Q: The target is Host attachment protein: MKKKITWIVVADGAHASIFQNDGPGKGITPTRYTQLTGDTRRSSEIASDGPGKTHSRGGHVQSAMEPSSDPHEQAAQDFIAHIADLLSNAHKAQEFERLILVAPPQALGDLRAALPADVSDLVSGELHKDLTHATIPDITEHLGDVLAV

The starting minibinder is: SSRYERIIRRLFRRFTRVFRRLERALRRGASRRVIRRILRRLRRLLELMYKYYYRAQGENVIVYLNFDDDDDEYYYEFFAFHYQRFRERLQQ

A model of the two together, with the target as the first chain:
């Protein structure tokens, strides 16, 4: 039987872990990307820091999506964009052949929007739940809906 | 049993028949075109079963499946896993 390496992204706007499945019935194991966190600074600190000021100085941004005026939403979008970059780089390094996304609706939509098409095409399953606080056995139980785990 | 449970049981009976068709087709070495057609039918049935399963629990969870048709043994094991999972769920 040919095994396909599947990565499972369990994320919300502030936390993420990426797991690996090595084939049917093999369960999941953590990758090196576990317990990732977004920016936890106070919202006033996020709004006043240099990177935000630099973007503000640029004025009109070429992006089709305007940044949120809510610093918490912007931090979540920035975190999700970081996760998408990690996945893009790992795909270029041939570390996975399939992708499962597990995230609440907003984070999952943001992740889909941030993923390049070649990575997005590898998504074989989605679960619209926040499992970032779940144990590995609980995650494995829910993954049974989208993967032969 | 609830209205959703009756719908899920009807879908599962249909899924079971199509899954047994997949088993027979694989056993006789059917063409990839025949296998892909059966797999697409199983996919649609499984997505519907999960839709109503989560609706019965008051959740709007979306299960989305995308297949690589090159991997027939994987998809057989995938659907065998889901057959057993729903069989157990519906017996409780």
């Amino acid at each position: 039987m040919k095994k396909k390496i599947t990565w499972i992204v369990v994320a919300d706007g502030a936390h993420a872990s990426i797991f690996q499945n090595d084939g049917p019935g093999k369960g999941i194991t953590p990758t090196r990307y576990t317990q990732l966190t977004g920016d936890t600074r106070r919202s006033s600190e996020i709004a006043s820091d240099g990177p935000g000021k630099t973007h503000s100085r640029g004025g009109h941004v070429q992006s089709a999506m305007e940044p949120s005026s809510d610093p918490h939403e912007q931090a979540a979008q920035d975190f999700i964009a970081h996760i998408a970059d990690l996945l893009s780089n790992a795909h270029k390094a041939q570390e996975f052949e399939r992708l499962i996304l597990v995230a609440p609706p907003q984070a999952l939509g943001d992740l889909r929007a941030a993923l390049p098409a070649d990575v997005s095409d590898l998504v074989s399953g989605e679960l619209h739940k926040d499992l970032t606080h779940a144990t590995i056995p609980d995650i494995t139980e829910h993954l049974g809906d989208v993967l032969a785990v | 049993s609830s209205r959703y449970e009756r719908i899920i049981r009807r879908l599962f009976r249909r899924f079971t028949r199509v899954f047994r068709r997949l088993e027979r087709a694989l056993r006789r070495g059917a063409s990839r075109r025949v296998i892909r057609r059966i797999l697409r039918r199983l996919r649609r049935l499984l997505e519907l079963m999960y839709k109503y399963y989560y609706r019965a629990q008051g959740e709007n969870v979306i299960v989305y499946l995308n297949f690589d048709d090159d991997d027939d043994e994987y998809y057989y094991e995938f659907f065998a896993f889901h057959y057993q999972r729903f069989r157990e769920r519906l017996q409780q």

A: Every structure and effect here comes from comparing computed predictions, not from measurement.

Q: Would the binder variant Y54→D/R85→K have a weaker predicted grip on the target?

A: Yes, predicted binding weakens, so the starting design remains the template. An acid replaces an aromatic ring in helix 2, and a positive side chain in helix 3 gets shorter. Neither design docks reliably, so no contact explains the loss.

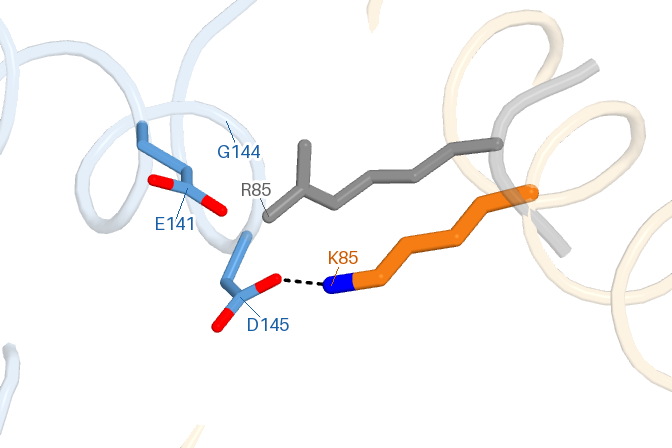
Binder R85→K is shown with target E141, G144 and D145, with the old side chain gray, the new one orange and target residues blue. The close-ups each come from a single predicted structure, whose polar contacts are dashed; the text counts only contacts that most of the models share.

Q: Is E59→A/R85→L expected to bind worse?

A: Yes, the prediction is worse, and it is dropped. The binder loses a negative charge in a loop and a positive one in helix 3. With its placement still uncertain, neither change can be singled out.

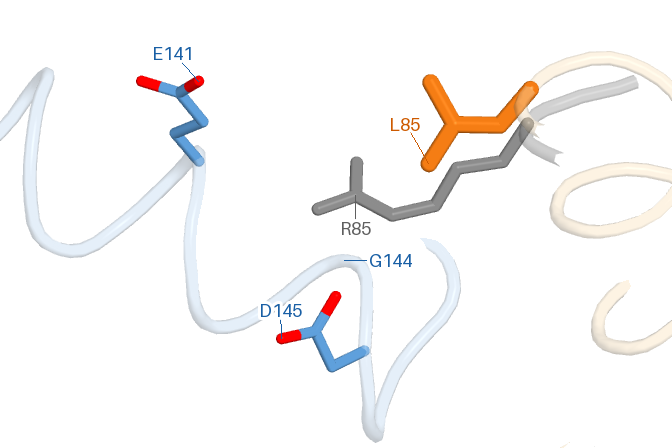
Binder R85→L is shown with target E141, G144 and D145.

Q: Is it correct to say that Y54→R outperforms the template?

A: No, it is predicted to be on par, and is not kept. It does settle into a defined position, where the helix 2 arginine forms salt bridges with target E141 and D145 and hydrogen-bonds to the E141 backbone. Positive charge suits that acidic helix, but plausible contacts need not bring a gain.

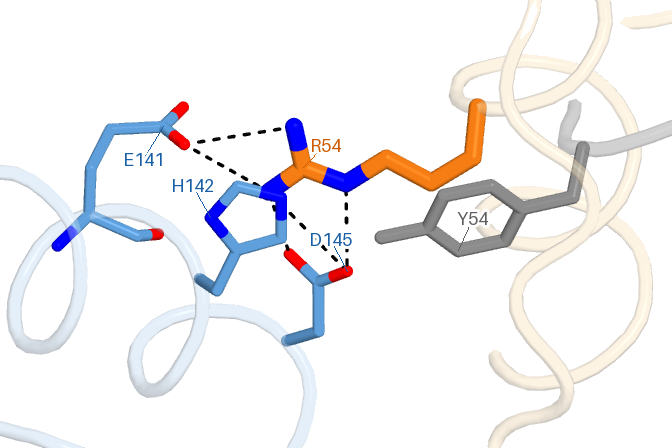
Binder Y54→R is shown with target E141, H142 and D145.

Q: Is L65→F/F81→P likely to hurt the interaction?

A: Yes, it likely does, so the template stays. Strand 1 gains bulk and helix 3 gains a proline. Proline lacks the backbone hydrogen that helices rely on, which may matter, but the changes come together and there is no dependable complex to inspect.

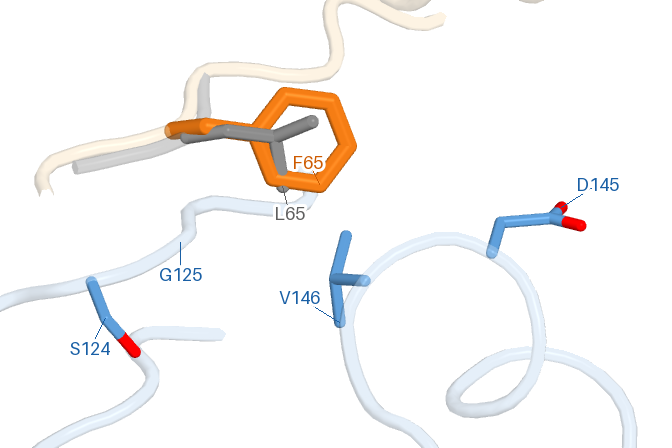
Binder L65→F is shown with target S124, G125, D145 and V146.

Q: Would Y50→R loosen the binder's modelled grip?

A: No, binding is predicted to hold steady. The previously ill-placed binder now rests this helix 2 arginine against target D145, hydrogen-bonding to its backbone. That brings no clear advantage, and tyrosine stays.

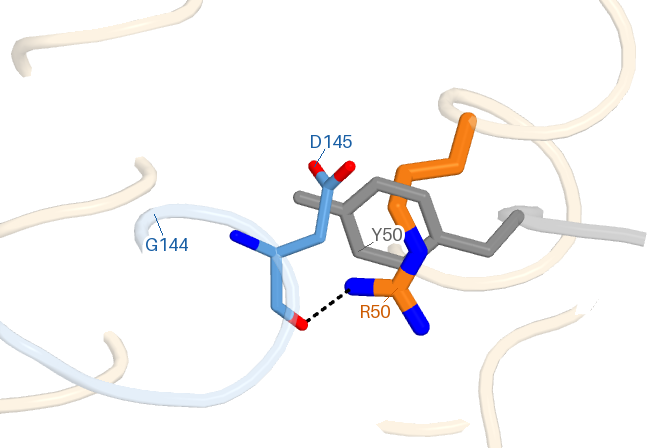
Binder Y50→R is shown with target G144 and D145.

Q: Is E59→W predicted to bind worse?

A: Yes, worse in the prediction, so it is set aside. A bulky aromatic replaces the loop's acid. The earlier variant with alanine here also suffers, hinting that the charge is useful, though no reliable contacts confirm this.

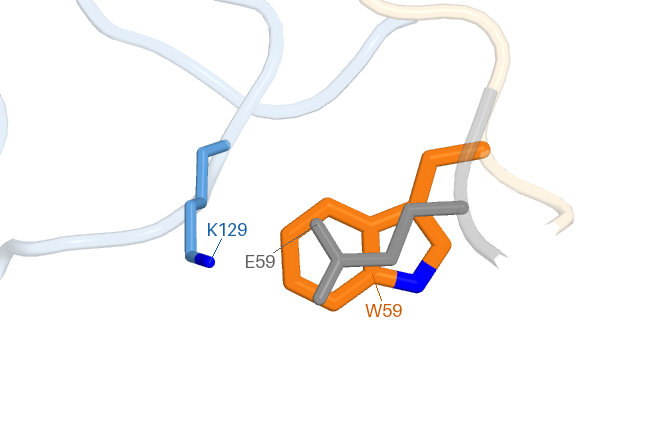
Binder E59→W is shown with target K129.

Q: Does Y74→A outperform the template?

A: No, it is predicted to underperform, and is discarded. Alanine strips a large ring from helix 3, but the docking is too uncertain to say what is lost.

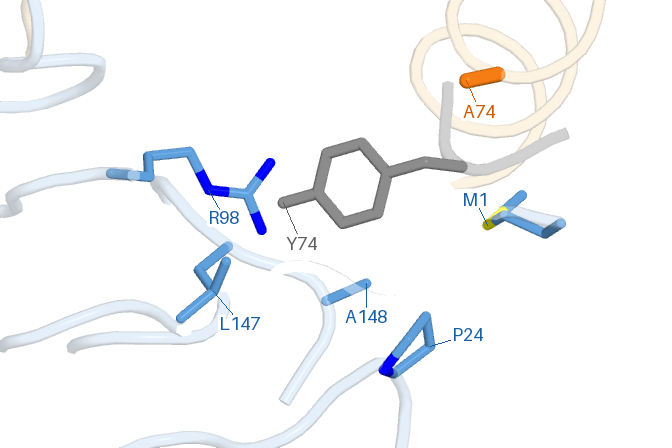
Binder Y74→A is shown with target M1, P24, R98, L147 and A148.

Q: Is Y74→D likely to harm the interaction?

A: No, the predicted interaction stays about the same, and the template is unchanged. Aspartate also removes the ring, so ring loss alone cannot explain the alanine result. The binder still has no settled position.

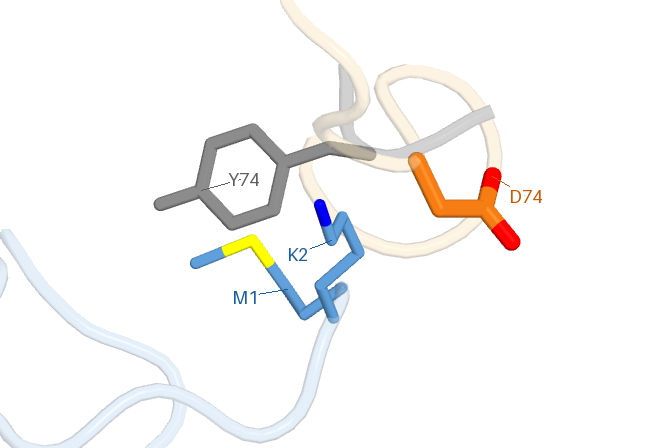
Binder Y74→D is shown with target M1 and K2, with the old binder laid onto the new pose.

Q: Would V61→L/R85→Q hurt the predicted grip?

A: Yes, modelled binding weakens, and neither change is kept. A loop side chain grows and helix 3 loses a charge, with no trustworthy contacts to compare. Every variant replacing binder R85 so far fares worse, but always alongside another change.

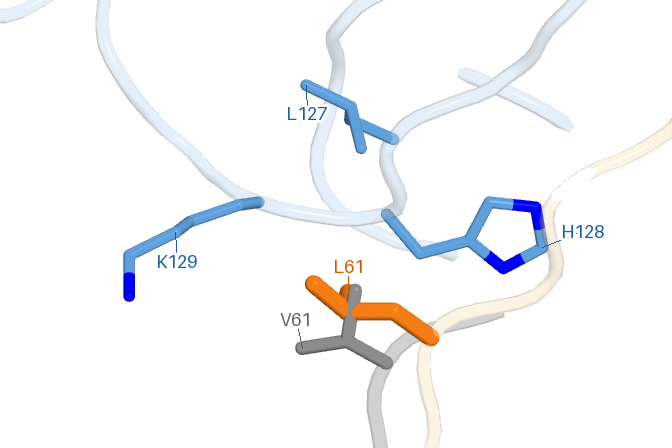
Binder V61→L is shown with target L127, H128 and K129.

Q: Is F81→Y/H82→Q expected to bind worse?

A: No, it is predicted to bind far better, and becomes the template. An uncertain placement gives way to a defined one. In helix 3, binder Y81 lies against target G144 and A148, while binder Q82 hydrogen-bonds to the G144 backbone. Glycine has no side chain, which plausibly leaves room for a ring and exposes backbone to glutamine's amide. The credit belongs to the pair.

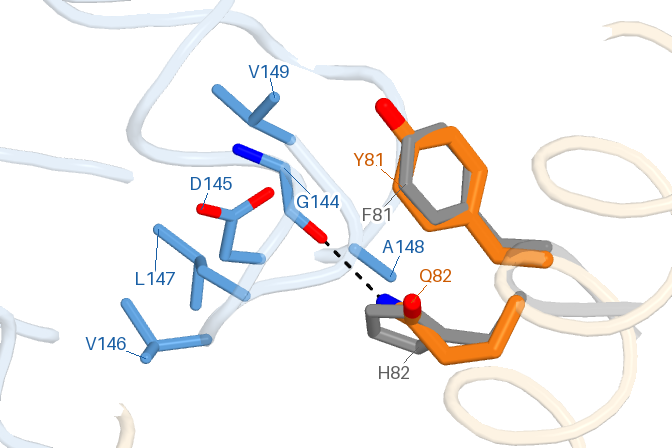
Binder F81→Y/H82→Q is shown with target residues G144 through V149.

Q: Is it correct that I62→V/Y64→R outperforms this new template?

A: Correct, predicted binding improves, and both changes carry forward. Before and after, these strand 1 positions pair with a target strand through backbone hydrogen bonds and packing, binder 62 with target H128 and binder 64 with target E126. Arginine may complement the glutamate's charge, but the unchanged contacts do not explain the gain.

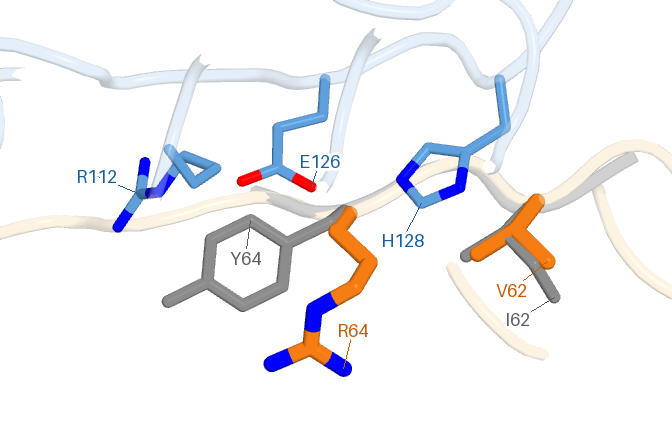
Binder I62→V/Y64→R is shown with target R112, E126 and H128.

Q: Is V63→A/D68→R likely to hurt the interaction?

A: Yes, it is predicted to hurt, and is dropped. Binder loop residue 68, previously without a lasting partner, now touches target D121 and hydrogen-bonds to its backbone. However, binder R64 loses its packing against target E126. Binder position 63 only grazes the target either way, but alanine favors strands less than valine does and may unsettle the pairing.

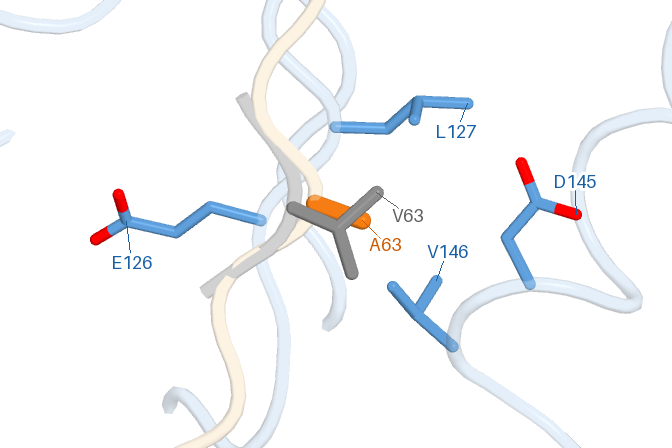
Binder V63→A is shown with target E126, L127, D145 and V146.

Q: Would D68→P weaken the modelled grip?

A: No, it improves predicted binding and joins the template. Where aspartate makes no consistent contact, proline nestles against target L122 and S124. Neighboring binder D69 trades its salt bridge with target K4 for packing against it. Proline may help both by adding nonpolar surface and by stiffening the loop after the strand.

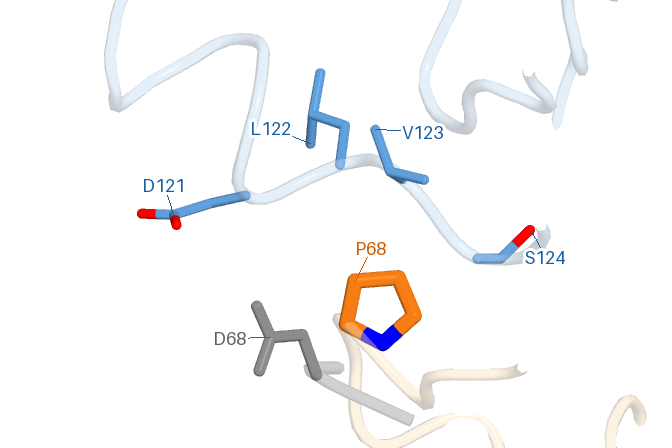
Binder D68→P is shown with target D121, L122, V123 and S124.

Q: Is D71→E/R85→K predicted to bind worse?

A: Yes, far worse in the prediction, so the template stands. Binder R85 forms salt bridges with target E141 and D145, hydrogen-bonds to the E141 backbone and lies against G144. Lysine keeps only the D145 bridge, perhaps because it lacks arginine's broad, branched tip.

In the binder's loop, E71 retains the bridge to target R98 and adds one to K4, but P68 and D69 lose their packing. Either change could be responsible.

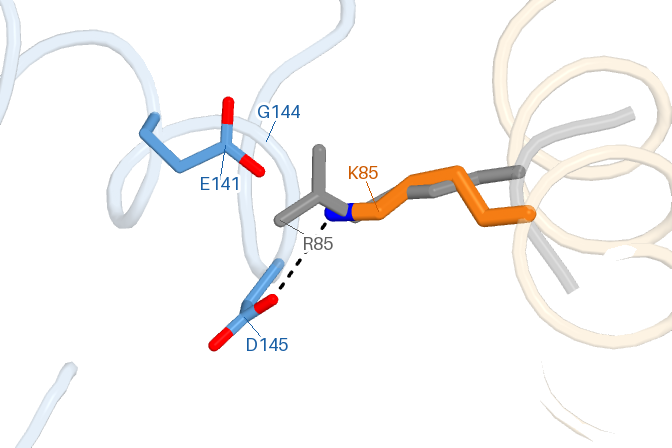
Binder R85→K is shown with target E141, G144 and D145.

Q: Does Y75→R/R85→H outperform the template?

A: No, it is predicted to underperform badly, and is rejected. In helix 3, histidine merely brushes target D145, giving up arginine's network, and binder position 75 loses its faint contact with target R98. Binder P68 and D69 again lose their packing, this time without a loop change. That suggests R85 helps seat the whole binder, although no variant isolates it.

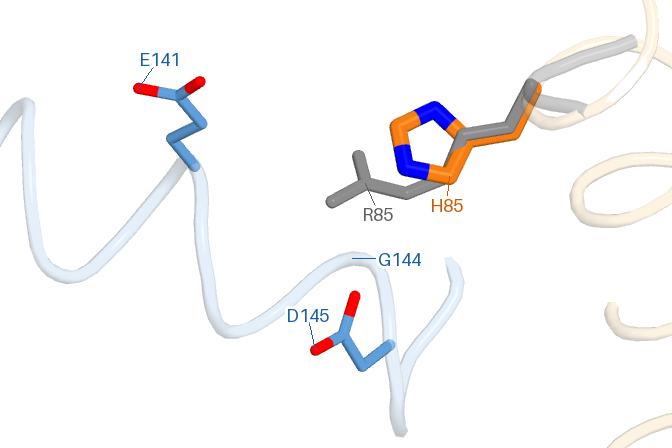
Binder R85→H is shown with target E141, G144 and D145.

Q: Is V62→L likely to harm the interaction?

A: No, predicted binding stays about the same, so valine remains. Leucine keeps the backbone hydrogen bond and packing with target H128, while binder Y54 shifts its packing from target D145 to L127. Isoleucine, valine and leucine all make the same contacts at this strand position, suggesting that backbone pairing matters more than exact shape.

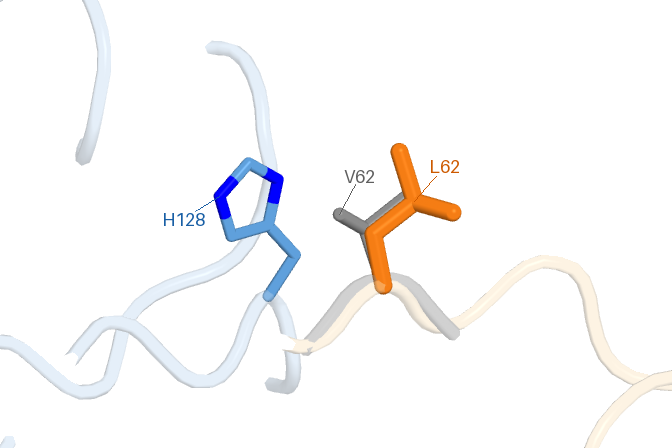
Binder V62→L is shown with target H128.

Q: Which design comes out best overall?

A: The one carrying I62→V/Y64→R/D68→P/F81→Y/H82→Q, which has a confidently modelled interface and is predicted to bind far better than the start.

Its sequence is: SSRYERIIRRLFRRFTRVFRRLERALRRGASRRVIRRILRRLRRLLELMYKYYYRAQGENVVVRLNFPDDDDEYYYEFFAYQYQRFRERLQQ

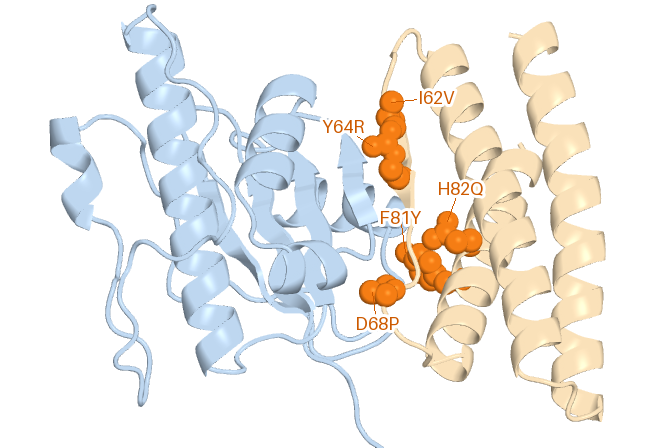
The whole final complex shows the target in pale blue and the binder in pale orange, with side chains that differ from the start as orange spheres.

Q: What does this target want from a binder?

A: The predictions favor backbone pairing along the target's strand, with binder V62, R64 and N66 meeting target H128, E126 and S124. Binder position 62 accepts a branched nonpolar side chain, and in the final design R64 also forms a salt bridge with E126. The flanking binder loops supply proline at 68 for packing and acids for the target's positive residues: E59 meets target K129, while D69 and D71 meet target R98.

They also favor covering the target's stretch from E141 to A148. Nonpolar binder L65 and F78 contact target V146, and aromatic Y81 and the Q82 amide meet target G144. Binder R85 bridges target E141 and D145, with binder Y50, Y54 and R89 also engaging D145.

The predictions argue most consistently against replacing binder R85, even with lysine, though that evidence comes from paired changes. Tryptophan at 59 and alanine at 74 are each unfavorable alone, while proline within helix 3 and alanine within the strand are suspect only as parts of pairs. A new contact does not ensure a better prediction, especially when existing packing is lost elsewhere.